Client: A lone phenylalanine stands out among the many charged and polar residues of this site on Lmo0266, a protein from Bacillales.
The target sequence is: MVKKEERLGVLLWFRFSRFYNRNMKLTNQNLRAAGISTAQFDCIAQIGLDKEITQQQLAEKLVVTKGNVTQLLAKLEQLGYITRTKTGREKHITLTEKGQACYRENVPKQEAFQQAQFDKLTRDEQKELLKLLKKLGE
My starting nanobody is: QVQLVESGGGLVQPGGSLRLSCAASRSIKSMYDVGWYRQAPGKERESVASHLTRDDIIYADSVKGRFTISRDNAKNTVYLQMNSLKPEDTAVYYCTTETYFSPWPSWGQGTQVTVSS

Computed backbone of the complex, before any changes:
Amino acid sequence: MVKKEERLGVLLWFRFSRFYNRNMKLTNQNLRAAGISTAQFDCIAQIGLDKEITQQQLAEKLVVTKGNVTQLLAKLEQLGYITRTKTGREKHITLTEKGQACYRENVPKQEAFQQAQFDKLTRDEQKELLKLLKKLGE
Amino acid sequence: QVQLVESGGGLVQPGGSLRLSCAASRSIKSMYDVGWYRQAPGKERESVASHLTRDDIIYADSVKGRFTISRDNAKNTVYLQMNSLKPEDTAVYYCTTETYFSPWPSWGQGTQVTVSS
Repeated sequence: MVKKEERLGVLLWFRFSRFYNRNMKLTNQNLRAAGISTAQFDCIAQIGLDKEITQQQLAEKLVVTKGNVTQLLAKLEQLGYITRTKTGREKHITLTEKGQACYRENVPKQEAFQQAQFDKLTRDEQKELLKLLKKLGE
Repeated sequence: QVQLVESGGGLVQPGGSLRLSCAASRSIKSMYDVGWYRQAPGKERESVASHLTRDDIIYADSVKGRFTISRDNAKNTVYLQMNSLKPEDTAVYYCTTETYFSPWPSWGQGTQVTVSS
């Protein structure tokens, strides 16, 4: 059995979990106030970053969900955020004008929110944390 | 989707130098993290150097002072200057890029660096 002082990794695990869960809860609240779910936001953000993305590529890049990508895309298309264009065997997904407006309004706000969650750390402390996460294989 | 092609690897004696290049198929200017990882036979892949936005740079402790990362956004190219090479630097070196909202970094095919007498 590991001694109590040697279990710092367990404390770190719970601290990471609380930090992540709190930030995801706030993110969900902010995005719902903007009229979209976190899953919808993830799709819009990824499609805006890769203007020629396929549905398969999008599914591989989504952070939040894997299970309902087809239904999620159908809903986003119904709501007017995306359109699908067939090029040969593949369907490519692009943002509509409404989707691009949503991207421009919400992606910078989410980036600012995420940065603000680390503002209690100096820039050097943030760099050290990132270095440590990379050492963990993240 | 970005494609990454590494070059500049090879065989070099201890104490020697190599310069690695990584050509990206599209703009890296907006990439939050472009960098280099390496993997020696039988070992886990490890981060070597990262060039963040705003010219912040992170080095692994094992290479700090010997390796220098740089990027040329106009040429979509990332460089790794490796000086004072040691046998323990022998590995396949991979270029990576990451952007916001992507948990899966893009990886190149790798270039072999071998440091031996």

Consultant: That is target F41, with each chain numbered sequentially rather than by an antibody scheme. All structures and outcomes here come from a prediction model, and real binding may differ.

Client: Take binder substitutions Y100->G and F101->Y in CDR3. Y100 contacts target E111 and Q114, while F101 rests against target F41, A45 and V107.

Consultant: Computed binding goes up sharply, and this mutant becomes the parent sequence. Y101 keeps F41, reaches E111 and Q114, and hydrogen-bonds to target Q110. Glycine probably clears room for this ring and its hydroxyl, though neither substitution is tested alone.

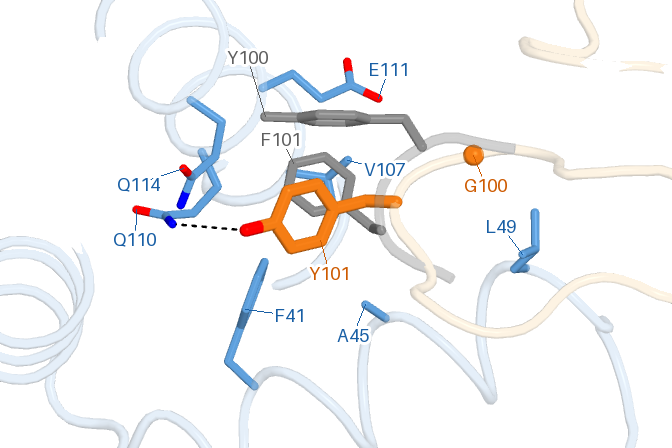
Y100->G and F101->Y near target F41, Q110 and Q114, with old side chains gray, new ones orange and target residues blue. Only one of the repeated predictions is pictured each time, with dashes for its possible hydrogen bonds; some don't hold up in repeat predictions, and the text doesn't count them.

Client: Next are I58->T, Y59->L, T99->I and S102->K. I58 lies against target K127, L130 and K131, Y59 grazes K131, T99 contacts L49, and S102 hydrogen-bonds to Q46.

Consultant: They are expected to hurt badly. K102 trades the Q46 bond for a salt bridge with target D42, and T58 retains only K127. Lost nonpolar contact at 58 may contribute.

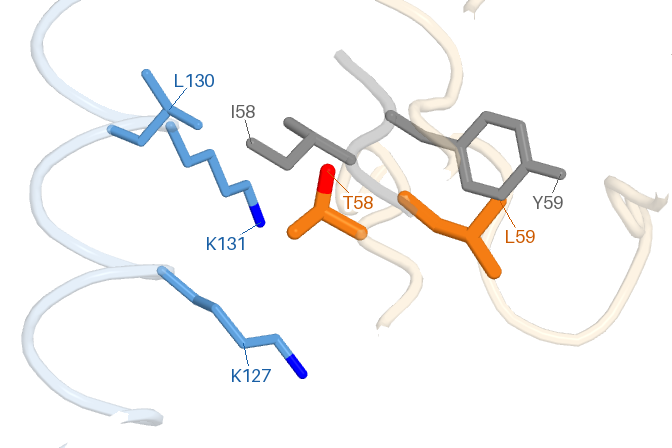
I58->T and Y59->L beside target K127, L130 and K131.

Client: What about R26->S with Y59->I? R26 hydrogen-bonds to the backbone of target L49, and Y59 brushes K131.

Consultant: The pair is predicted to be neutral, so the parent sequence stays. S26 loses the bond and I59 still brushes K131, suggesting that neither original side chain is essential.

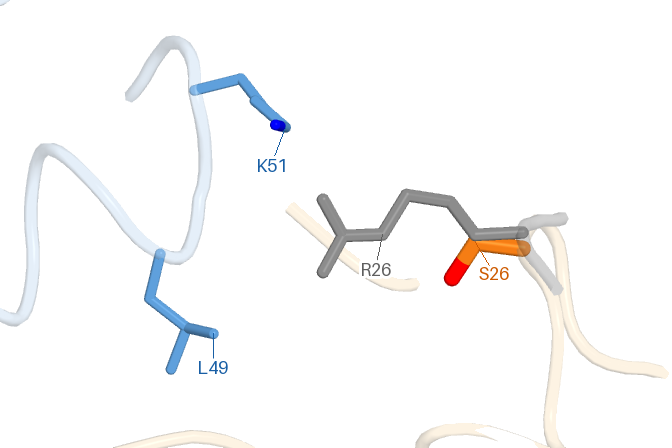
R26->S near target L49 and K51.

Client: Consider R26->T, G100->L, S102->A and S106->Y. R26 and S102 bond to target L49 and Q46, G100 skims L49 and E111, and S106 has no lasting contact.

Consultant: Computed binding goes down steeply. L100 meets target E111 and Y106 bonds to target K61, but the L49 and Q46 bonds disappear, as does Y101's bond to Q110. Bulk at 100 may displace the tyrosine.

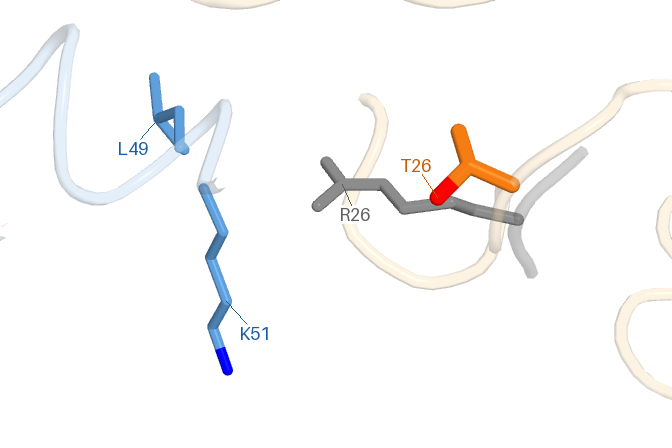
R26->T near target L49 and K51.

Client: And Y32->Q with S106->R? Y32, in CDR1, hydrogen-bonds to target E111, while S106 is free.

Consultant: That is predicted to be deleterious. Q32 lets go of E111, R106 puts positive charge beside target K61, and Y101 loses Q110 and Q114. Both the missing bond and repulsion could matter.

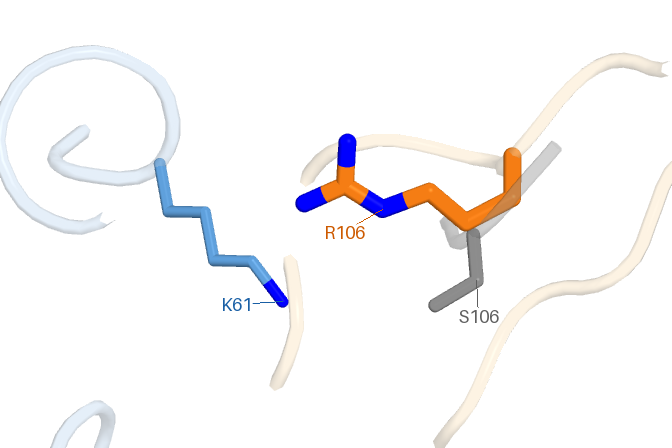
S106->R beside target K61.

Client: Suppose D33->F joins G100->R. D33 forms a salt bridge with target K134, and G100 lies lightly against L49 and E111.

Consultant: A large drop in binding is predicted. The model cannot place this mutant reliably, so contacts offer no explanation, although arginine might crowd Y101.

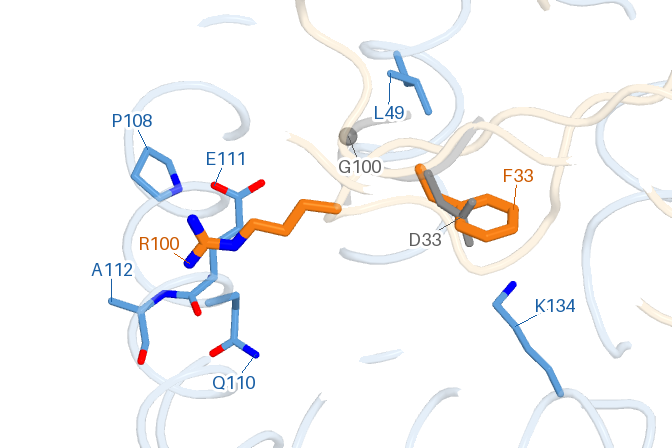
D33->F and G100->R overlaid on the parent pose, near target K134, L49 and E111.

Client: How do T53->S, R54->Y, G100->W and S102->L fare? T53 and R54 touch target R123, G100 skims E111, and S102 bonds to Q46.

Consultant: They are expected to hurt greatly. Positions 53 and 54 disengage, and L102 contacts target Q46 without the bond. W100 settles against target Q110 and E111, while Y101 loses its Q110 bond and Q114 contact. The two rings seem to compete for space.

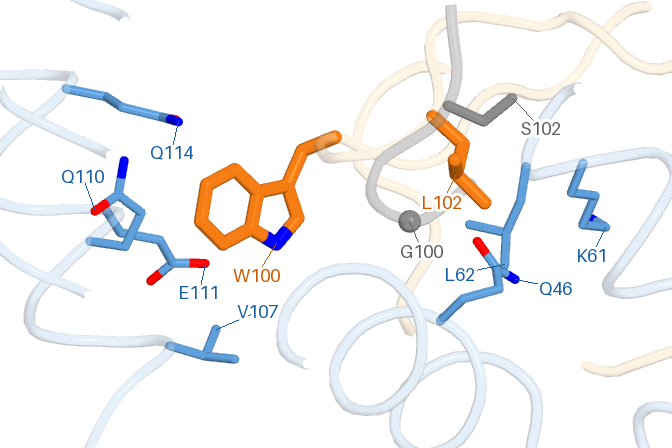
G100->W and S102->L near target Q110, E111, Q46 and K61.

Client: Now R26->V, Y32->F, R54->I and I58->L. The originals contact target L49, E111, R123 and the K127, L130, K131 patch, respectively.

Consultant: Computed binding goes down. The pose shifts, V26 and I54 disengage, L58 loses K131, and Y101 leaves Q110. F32 touches E111 but lacks a hydroxyl to bond with it, one plausible cost among several.

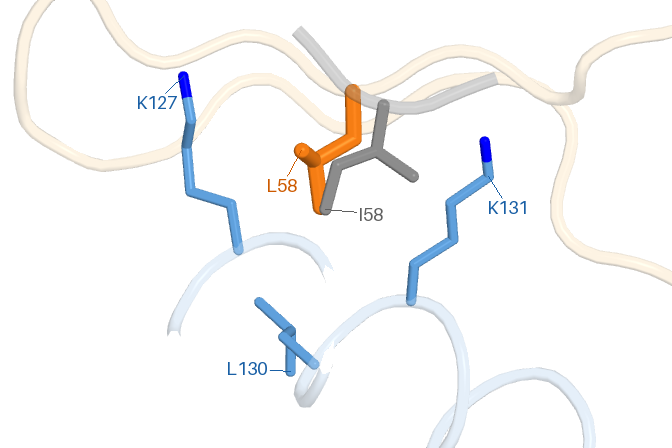
I58->L against target K127, L130 and K131.

Client: What of D33->L, S50->T, R54->G and Y59->R? D33 and S50 make polar bonds to target K134, R54 sits against R123, and Y59 grazes K131.

Consultant: The set is predicted to be beneficial, and all four enter the parent sequence. L33 only brushes K134, T50 rests against it, and R59 makes a backbone hydrogen bond with K131. Binder Y37 gains a bond to target E138, and Y101 adds V107. Removing R54 may relieve repulsion from R123, but earlier mutants lacking it fare poorly, so credit is uncertain.

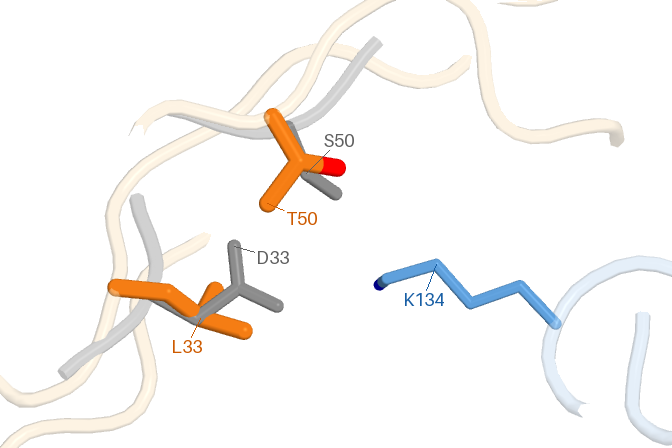
D33->L and S50->T beside target K134.

Client: Take Y32->I, L33->Y, D56->K and W104->Y. Y32 bonds to target E111, L33 brushes K134, D56 forms salt bridges with R123 and K127, and W104 contacts K61 and V63.

Consultant: Computed binding goes down a long way, with no trustworthy placement. Lysine at 56 would face two positive residues, a likely penalty that cannot be separated from the others.

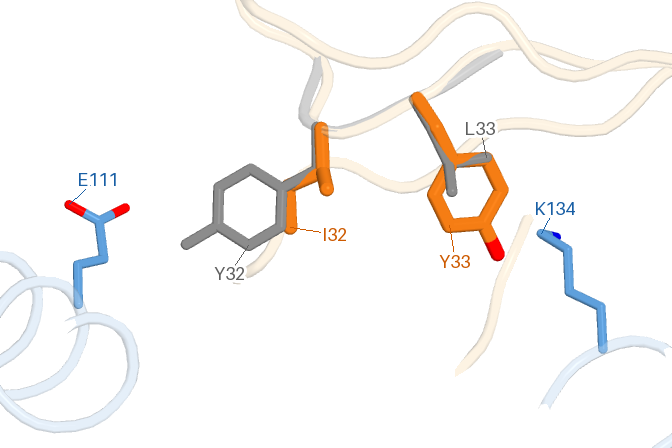
Y32->I and L33->Y overlaid on the parent pose, near target E111 and K134.

Client: What happens with D56->N and S102->D? D56 pairs with target R123 and K127, and S102 bonds to Q46.

Consultant: These are predicted to be strongly deleterious, and the binding arrangement is uncertain. Asparagine cannot form those salt bridges, and aspartate may fit poorly where serine sits.

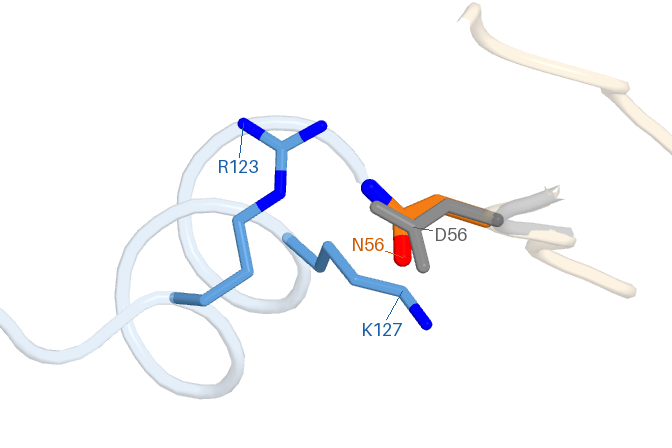
D56->N overlaid on the parent pose, near target R123 and K127.

Client: Then R59->Q with Y101->S? R59 has its backbone bond with target K131, and Y101 contacts F41, V107, Q110 and Q114.

Consultant: Expect them to hurt considerably. Q59 merely grazes K131, and S101 loses the ring's partners, only brushing nearby residues. Since position 59 tolerates an earlier swap, the unfilled space beside F41 is the likelier cause.

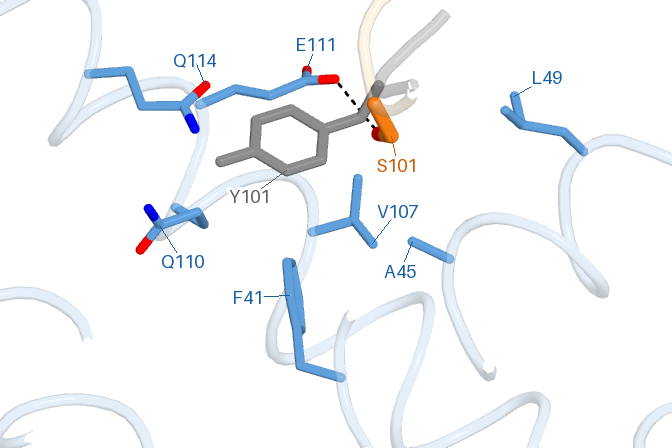
Y101->S near target F41, V107, Q110 and Q114.

Client: Consider Y32->E and Y101->H. Y32 bonds to target E111, and Y101 spans F41 to Q114.

Consultant: Computed binding goes down heavily, and the model settles on no dependable complex. Glutamate could repel E111, while histidine may be too short and polar to replace tyrosine.

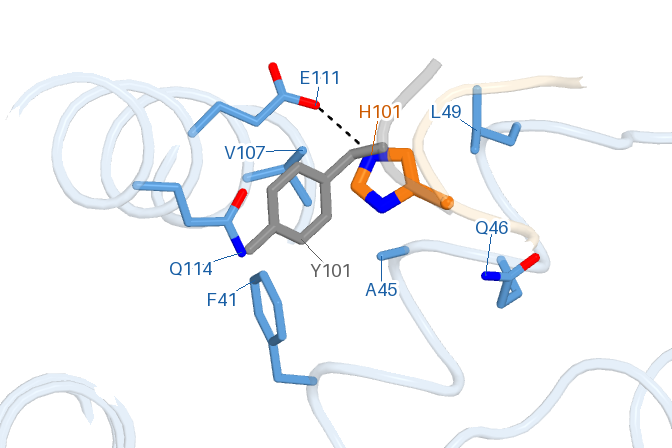
Y101->H near target F41, V107 and Q114.

Client: How about Y32->F, D55->G, I57->T and T99->Y? Y32 bonds to target E111, D55 has no stable partner, and I57 and T99 graze K127 and L49.

Consultant: The combination is predicted to be highly deleterious. Y99 gains target L49, D50 and K61, and T57 makes a backbone bond with K127. However, F32 nearly loses E111, and Y37's bond to E138 disappears. The new contacts apparently cannot compensate.

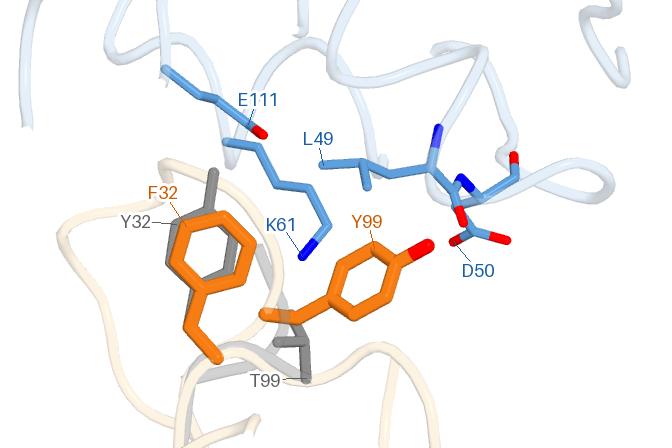
Y32->F and T99->Y near target E111, L49, D50 and K61.

Client: And T50->S with I57->T? T50 rests against target K134, and I57 skims K127.

Consultant: Computed binding is essentially unchanged, and the parent sequence is retained. Both new residues touch those lysines lightly, and Y37 loses its E138 bond. That bond and the T50 contact therefore look dispensable.

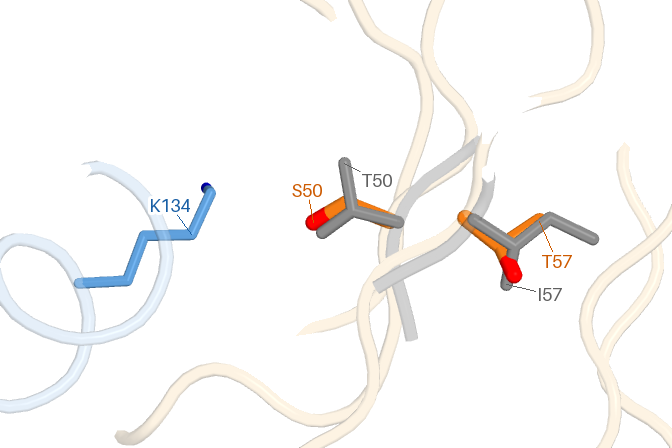
T50->S and I57->T, with target K134.

Client: Next, R26->G and S102->E. The originals hydrogen-bond to target L49 and Q46, respectively.

Consultant: They are expected to hurt severely, leaving no credible pose. With R26 replaceable earlier, suspicion falls on the long, charged side chain at 102, although glycine could also loosen CDR1.

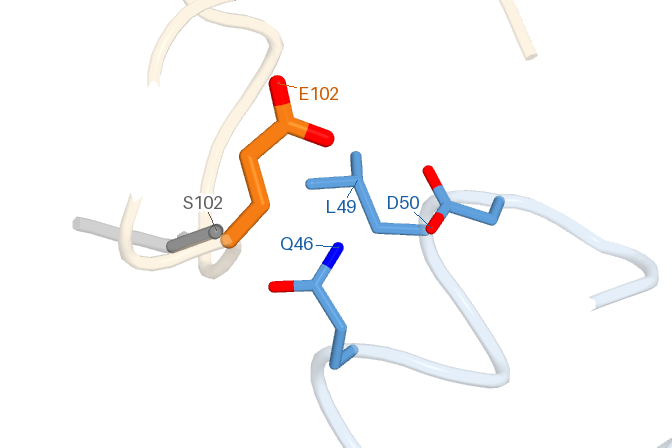
S102->E overlaid on the parent pose, near target Q46, L49 and D50.

Client: What about T50->S with L52->P? T50 contacts target K134, and L52 lies against target L130.

Consultant: Here computed binding goes down markedly. P52 hardly reaches L130, D55 takes over the R123 salt bridge from D56, and S102 loses its Q46 bond. T50->S appears in a neutral mutant, so proline is the probable cause, removing nonpolar contact and perhaps distorting CDR2.

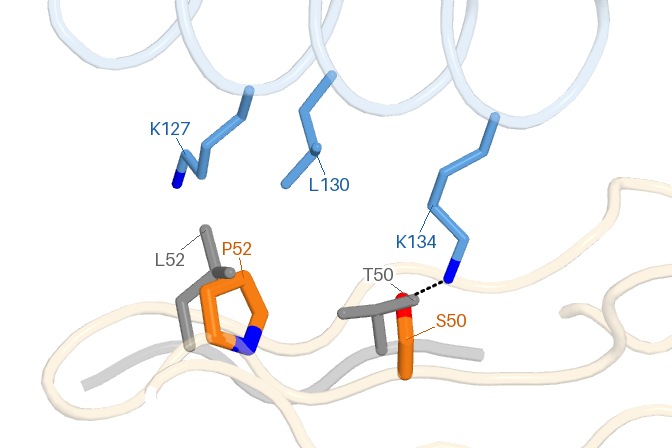
T50->S and L52->P near target K134, L130 and K127.

Client: Take Y32->W, L52->F, T99->Y and S102->T. The originals touch target E111, L130, L49 and Q46, respectively.

Consultant: The set is predicted to be very deleterious. Every side chain grows, so crowding is conceivable, but the pose is too uncertain to assign blame.

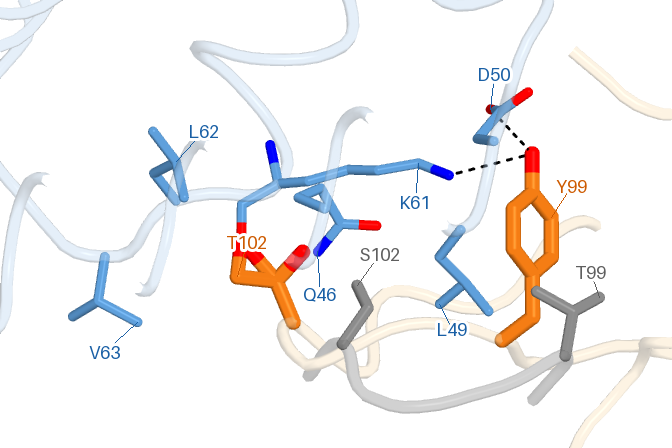
T99->Y and S102->T near target Q46, L49 and K61.

Client: Which design comes out best, and what does this target want?

Consultant: The best carries D33->L, S50->T, R54->G, Y59->R, Y100->G and F101->Y. It is predicted to bind far better than the start, with a confidently modelled interface.
Its sequence is: QVQLVESGGGLVQPGGSLRLSCAASRSIKSMYLVGWYRQAPGKERESVATHLTGDDIIRADSVKGRFTISRDNAKNTVYLQMNSLKPEDTAVYYCTTETGYSPWPSWGQGTQVTVSS

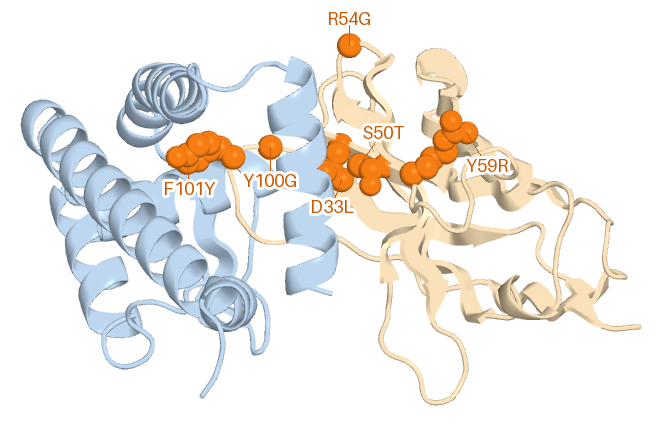
The final complex, with the target pale blue, the binder pale orange and the substituted side chains as orange spheres.

Consultant: The predictions favor tyrosine at binder position 101, against target F41 and V107 and bonded to Q110, with glycine at 100 leaving room. They also favor the hydroxyls of Y32 for target E111 and a small S102 for target Q46. Binder W104 covers target K61 and V63.

Along the target's positive helix, they favor aliphatic L52 and I58 against L130, and acidic D56 facing R123 and K127. Binder D61 also pairs with K131, though it is never varied. Positions 26, 50, 57 and 59 look more tolerant.

The modelled results argue against bulk at 100, smaller residues at 101, replacing Y32 or S102, proline at 52, removing the charge at 56, and adding positive charge beside the target's lysines. Since every mutant combines substitutions, these individual preferences remain inferences.